# Tuning a minibinder against a YokE-like PH domain

The target was a YokE-like PH domain-containing protein from Kurthia zopfii, possibly represented here by a single domain. The site was an exposed edge of its β-sheet, together with the adjoining sheet face and a nearby helix.

Target sequence: MGSMQDAERAILLEFPQEELLQQTLYDLHMNDHTTNVFKSETMFALTNLHLYICTIEDEKTVIESFPFNEIQAVFRRTRILSGEEIIFFTDQGRQSLSHIEEGCPISFMHAVQQKLGRSFSSPA

Starting binder, 85 residues: QKKREKRKERRRKVLKEMIEFIIELLGELEKGGKNENELADEFRNQNFSFIFPKPFLNAKASNVQEVLTAIAPDLESELERLEKQ

All structures and effects described here were computed from predicted interfaces, not measured.

At the start, the binder's first helix lay across the target's Phe75, Ile87 and Phe89, while a short binder strand paired with the target's backbone at Val74, Arg76 and Thr78. Each step changed the binder and was compared with the best design so far, called the reference.

## Step 1: Positions 18 and 24

Two changes were made in the first helix: methionine 18 to tyrosine and glutamate 24 to aspartate. Met18 had rested against the target's Ala73 and Phe89, and Glu24 had formed a salt bridge with its Arg94.

Predicted affinity was lower, and the starting design remained the reference. The variant could not be placed reliably on the target. A rigid ring may fit poorly where flexible methionine sat, and aspartate has less reach than glutamate, but neither change was tested alone.

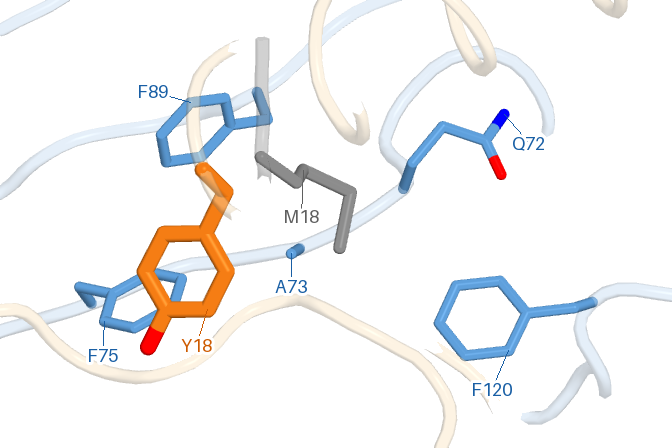
Methionine 18 to tyrosine, overlaid on the earlier pose near the target's Ala73 and Phe89, with the old side chain gray, the new one orange and target residues blue. In every panel, a dashed line is a polar contact in that particular model; a bond that most other predictions lack is treated as absent in the text.

## Step 2: Positions 48 and 49

In the strand, phenylalanine 48 was changed to isoleucine and serine 49 to threonine. Phe48 had leaned on the target's Arg77. Ser49 had hydrogen-bonded to Arg76, including backbone to backbone, and touched Met109.

The modelled interface improved, and this variant became the reference. Ile48 only grazed the target's Arg76 and Arg77, while Thr49 kept just the backbone pairing with Arg76. Elsewhere, binder Phe21 reached the target's Arg77, and binder Ile22 its Phe75. Both new residues are β-branched and favor strands, so together they may have steadied the paired edge.

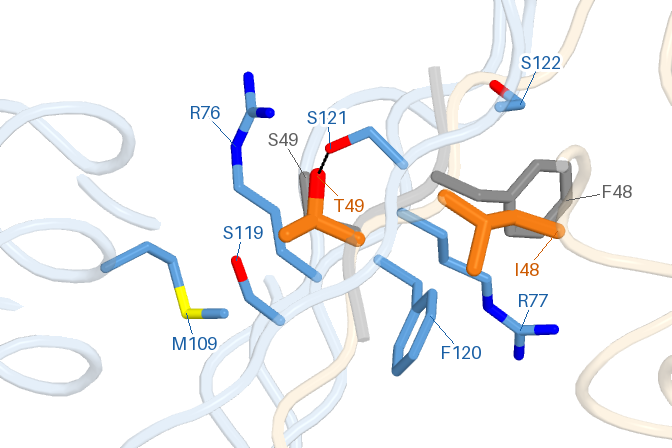
Phenylalanine 48 to isoleucine and serine 49 to threonine, with the target's Arg76, Arg77 and Met109.

## Step 3: Positions 50 and 53

This step changed phenylalanine 50 to leucine in the strand and proline 53 to serine in the following loop. Phe50 had contacted the target's Phe75, and Pro53 its Gln72.

Predicted affinity was essentially unchanged, so the reference stayed. Leu50 still met the target's Phe75 and made backbone hydrogen bonds with Ser119 and Phe120. Ser53 bonded to the backbone of Ile71 and Gln72. The new bonds may merely have offset the loss of an aromatic ring and a rigid proline.

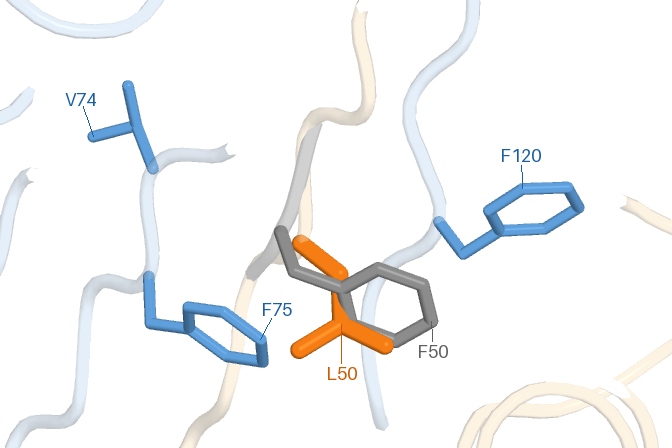
Phenylalanine 50 to leucine, with the target's Val74, Phe75 and Phe120.

## Step 4: Positions 42 and 64

Glutamate 42 to proline, in the second helix, was combined with valine 64 to alanine, in the third. Glu42 had touched the target's Arg79 and hydrogen-bonded to Leu81 and Ser82. Val64 had no consistent partner.

The predicted effect was neutral, and neither change was kept. Pro42 only brushed the target's Ile80, while Ala64 met Ser122. The glutamate's hydrogen bonds may have been worth little, as is common near solvent, or the two changes may have cancelled.

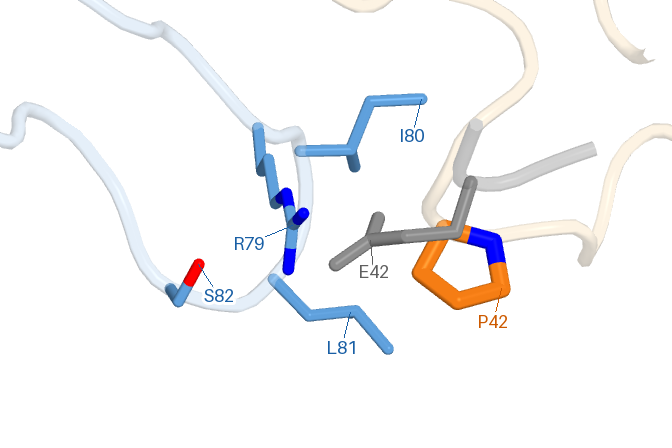
Glutamate 42 to proline, beside the target's Arg79, Ile80, Leu81 and Ser82.

## Step 5: Position 58

Asparagine 58, in a loop, was changed to alanine. It had hydrogen-bonded to the target's Gln113 in the starting design but had no lasting contact in the reference.

The modelled interface deteriorated, and the change was dropped. Ala58 found no partner either, and distant contacts disappeared, including the salt bridge from binder Glu28 to target Arg79. Local contacts did not explain the result, although asparagine may have helped shape the loop.

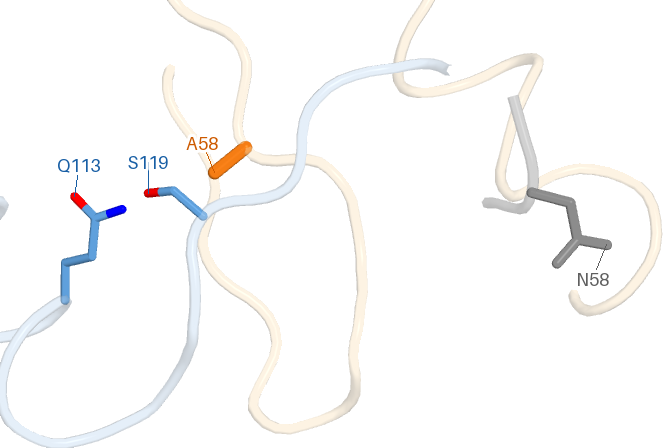
Asparagine 58 to alanine, with the old binder overlaid on the new pose near the target's Gln113 and Ser119.

## Step 6: Position 51

In the strand, isoleucine 51 was changed to arginine. Ile51 had paired with the backbone of the target's Val74 and nestled among Met109, Val112, Gln113 and Leu116 on the target's helix.

This was expected to hurt binding and was not adopted. The binder shifted, and Arg51 lay instead against the target's Asn69, Ile71, Gln72 and Phe120, hydrogen-bonding to Asn69 and Gln72. The largely hydrophobic pocket probably could not accommodate a long, charged side chain.

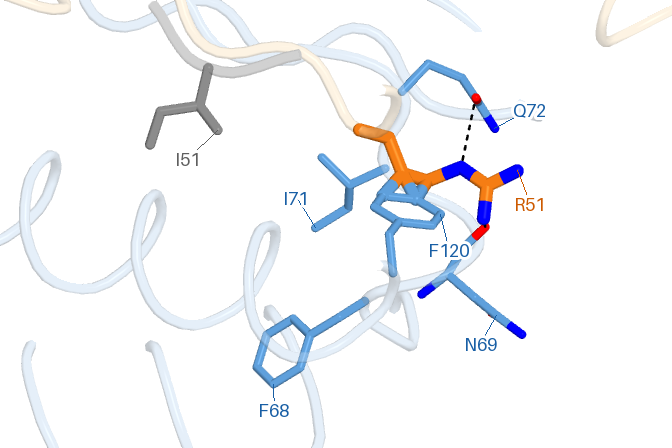
Isoleucine 51 to arginine, with the old binder overlaid on the new pose near the target's Asn69, Ile71, Gln72 and Phe120.

## Step 7: Position 21

Phenylalanine 21, in the first helix, was changed to glutamate. Its ring had sat among the target's Phe75, Arg77, Ile87 and Phe89.

Predicted affinity was much lower, and the reference stood. No dependable binding arrangement emerged. Despite the arginines nearby, the patch itself is nonpolar, and covering it with a carboxylate would probably cost both hydration and hydrophobic contact.

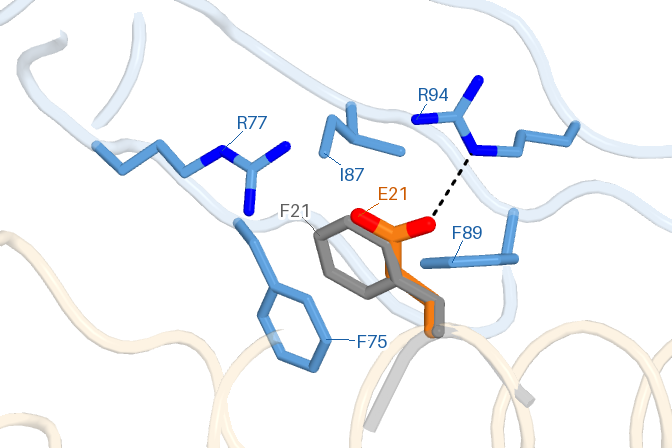
Phenylalanine 21 to glutamate, with the target's Phe75, Arg77, Ile87, Phe89 and Arg94.

## Step 8: Position 47

At the start of the strand, asparagine 47 was changed to lysine. Asn47 had paired with the backbone of the target's Thr78.

The modelled interface improved greatly, making this the new reference. Lys47 kept that pairing, while binder Phe21 gained contact with target Arg94, and binder Ile48 with target Arg77. These modest differences did not fully explain the gain. Lysine suits strands better than asparagine, and its length may also have helped engage the target's C-terminal tail, where it touched Ser122 in this design.

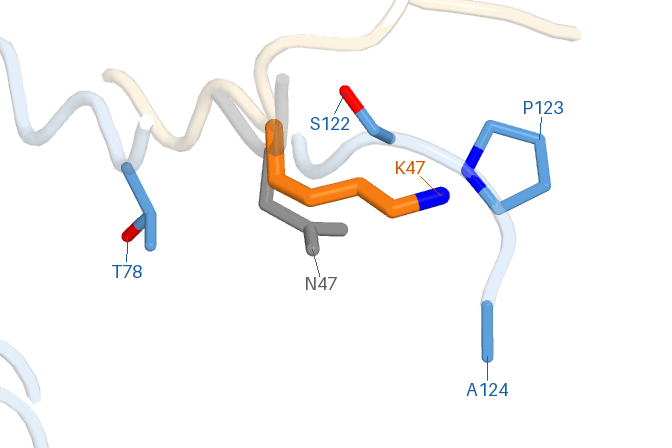
Asparagine 47 to lysine, with the target's Thr78, Ser122, Pro123 and Ala124.

## Step 9: Positions 50 and 52

Phenylalanine 50 to tyrosine was paired with phenylalanine 52 to glutamine, just past the strand. Phe50 had contacted the target's Phe75 and Phe120 and paired with the backbone of Phe120. Phe52 had covered Ala73 and Phe75.

The predicted effect was strongly negative, and both changes were discarded. Tyr50 retained only the target's Phe75, Gln52 scarcely reached Gln72 and Ala73, and binder Ile48 lost its backbone pairing with target Ser122. Added polarity probably disrupted a hydrophobic cluster, though the share of each change was unknown.

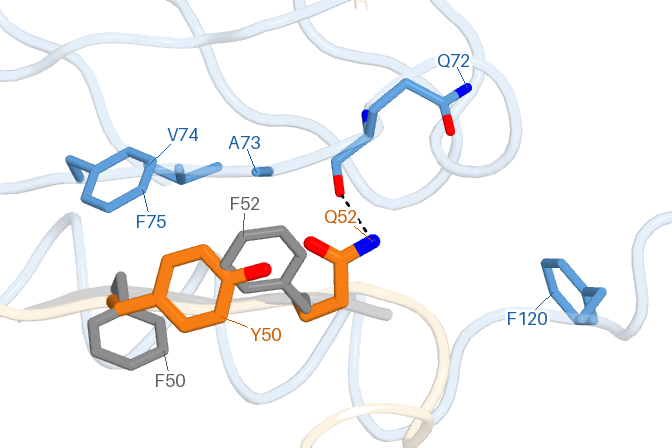
Phenylalanine 50 to tyrosine and phenylalanine 52 to glutamine, with the target's Ala73, Phe75 and Phe120.

## Step 10: Position 51

Isoleucine 51 was changed to leucine. In the reference it paired with the target's Val74 and touched Met109, Val112, Gln113, Leu116 and Ser119.

Predicted affinity was lower, so isoleucine stayed. Leu51 kept the backbone pairing and most neighbors, but touched the target's Val74 in place of Leu116. Taken with the arginine result, this suggested that hydrophobicity alone was insufficient: isoleucine's β-branched shape probably suited both pocket and strand.

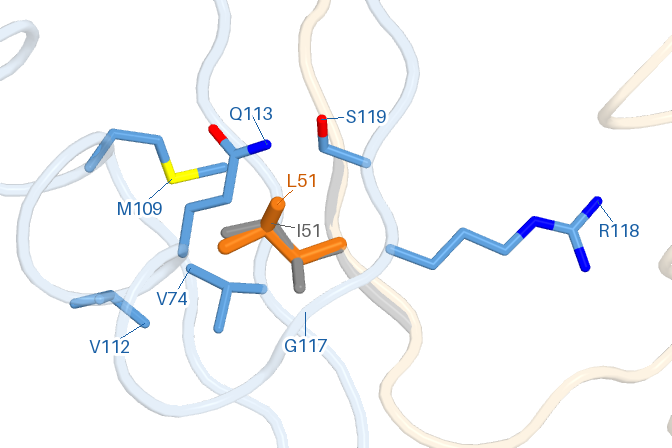
Isoleucine 51 to leucine, with the target's Val74, Met109, Val112, Gln113 and Ser119.

## Step 11: Position 67

In the third helix, valine 67 was changed to alanine. Val67 had rested against the target's Phe120.

This was expected to help binding, and it was carried into the reference. Ala67 still touched the target's Phe120, as binder Val64 now did too, and binder Thr49 met target Ser121. The smaller side chain may have let the target's ring settle more closely, and alanine also favors helices more than valine does.

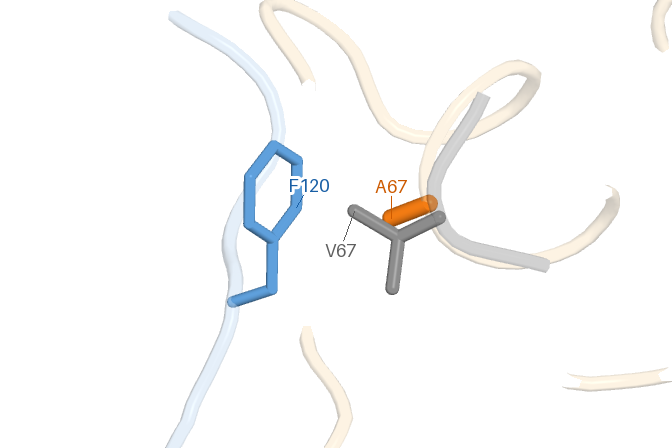
Valine 67 to alanine, beside the target's Phe120.

## Step 12: Position 21

Phenylalanine 21 was changed to leucine. The ring now spanned the target's Phe75, Arg77, Ile87, Phe89 and Arg94.

The modelled interface deteriorated, and phenylalanine was retained. Leu21 held the target's hydrophobic residues but reached neither arginine. It fared less badly than glutamate had, suggesting that nonpolar character mattered here and that a broad aromatic ring added further coverage.

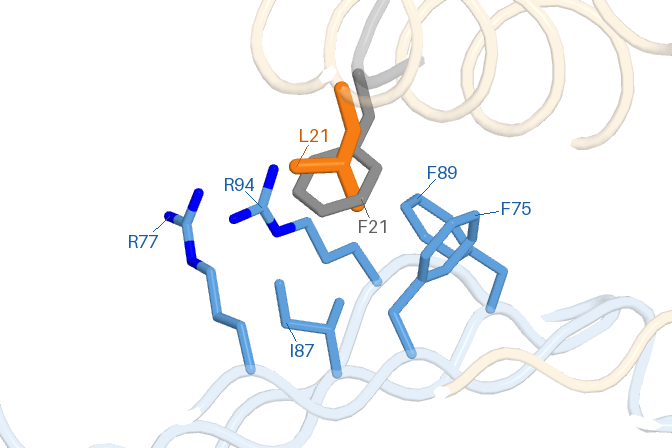
Phenylalanine 21 to leucine, with the target's Phe75, Arg77, Ile87, Phe89 and Arg94.

## Step 13: Position 36

Glutamate 36, a loop residue with no regular target contact, was changed to lysine.

Predicted affinity held steady, and the reference was left alone. Lys36 also stayed clear of the target, which probably explained why reversing the charge mattered so little.

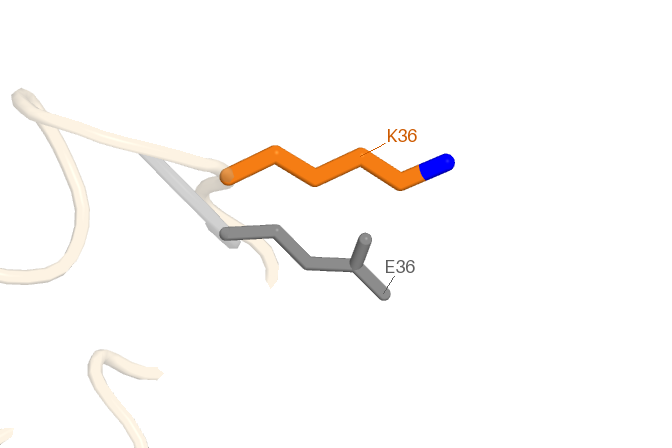
Glutamate 36 to lysine, with no target residue close enough to be drawn.

## Step 14: Position 14

In the first helix, valine 14 was changed to isoleucine. Val14 had touched the target's Phe89 and Thr90.

The change was expected neither to help nor to hurt, and it was not kept. Ile14 stayed on the target's Phe89 and exchanged Thr90 for Gly93. This edge of the patch apparently had room for an extra carbon without rewarding it.

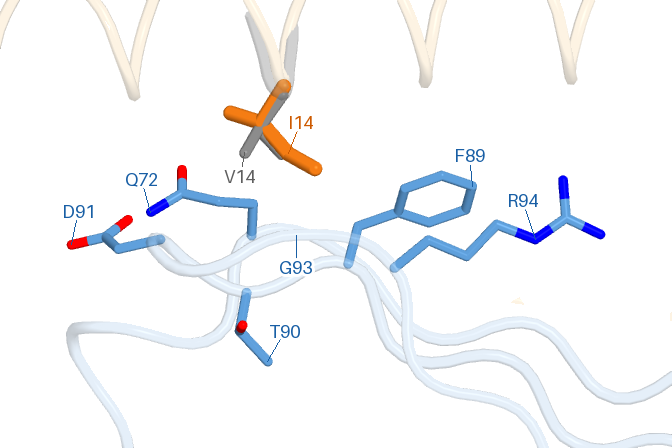
Valine 14 to isoleucine, with the target's Phe89, Thr90 and Gly93.

## Step 15: Position 17

Glutamate 17, also in the first helix, was changed to tryptophan. Glu17 had only skimmed the target's Phe89, Gly93 and Arg94.

Predicted affinity was far lower, and the variant was set aside. Trp17 lay against the target's Phe89 and Gly93, but contacts were lost between binder Lys47 and target Ser122, binder Ile48 and target Arg77, and binder Leu68 and target Phe75. The bulky ring may have disturbed the binder's seating, while also removing a negative charge near Arg94.

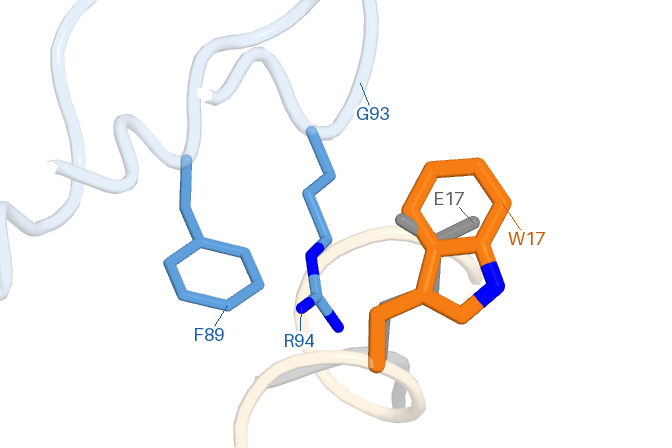
Glutamate 17 to tryptophan, with the target's Phe89, Gly93 and Arg94.

## Step 16: Position 59

Alanine 59, in a loop and without a persistent target partner, was changed to asparagine.

The modelled interface was about as good as before, so the reference remained. Asn59 made only glancing contact with the target's Arg118, probably too little to matter.

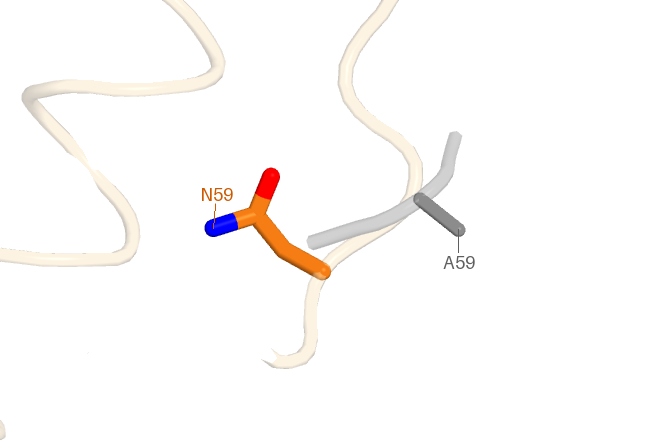
Alanine 59 to asparagine, with no target residue near enough to appear.

## Step 17: Positions 53 and 66

Proline 53 to asparagine, in the loop after the strand, was combined with glutamate 66 to aspartate, in the third helix. Pro53 had touched the target's Gln72 and Leu116, while Glu66 had no regular partner.

The predicted effect was negligible, and neither change was adopted. Asn53 kept both neighbors and hydrogen-bonded to the target's backbone at Phe68, Ile71 and Gln72. Asp66 remained out of contact. As with serine earlier, the new bonds may simply have replaced bonds to water.

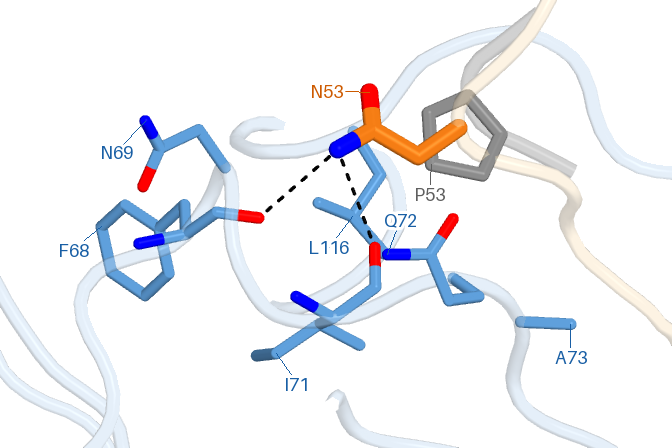
Proline 53 to asparagine, with the target's Phe68, Ile71, Gln72 and Leu116.

## The final design

The best design was the reference from step 11. It carried asparagine 47 to lysine, phenylalanine 48 to isoleucine, serine 49 to threonine and valine 67 to alanine. Its interface was confidently modelled, and its predicted affinity was far higher than at the start.

Final binder: QKKREKRKERRRKVLKEMIEFIIELLGELEKGGKNENELADEFRNQKITFIFPKPFLNAKASNVQEALTAIAPDLESELERLEKQ

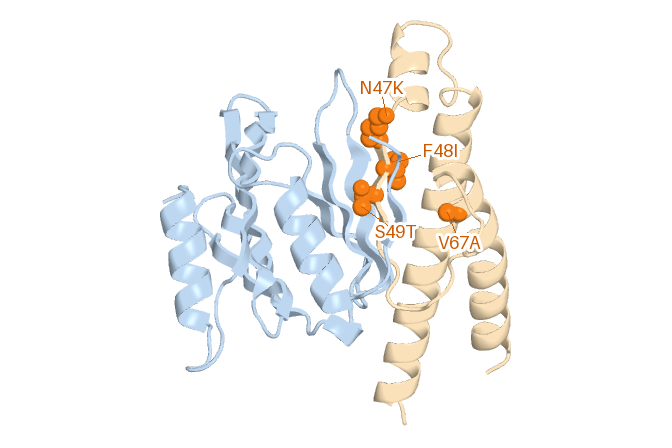
The final complex, with the target pale blue, the binder pale orange and the side chains that differ from the start as orange spheres.

## What this target wants from a binder

The predictions favored a strand at binder positions 47 to 51, paired on one side with the target's Val74, Arg76 and Thr78 and on the other with its Phe120 and Ser122. Lysine was preferred at 47, and isoleucine with threonine at 48 and 49. Position 51 did best with isoleucine, facing the target's Met109, Val112 and Leu116.

They also favored hydrophobic cover for the target's Phe75, Ile87 and Phe89, centered on binder Phe21 and supported by Met18, Phe50 and Phe52. A small alanine at binder position 67 suited the target's Phe120, and Asn58 was worth keeping despite its lack of direct contact.

The changes to avoid, according to the predictions, were charge or leucine at binder positions 21 and 51, added polarity at 50 and 52 together, tryptophan at 17, and the combination of Tyr18 with Asp24. Changes at the rim, even those that added hydrogen bonds, brought no predicted gain.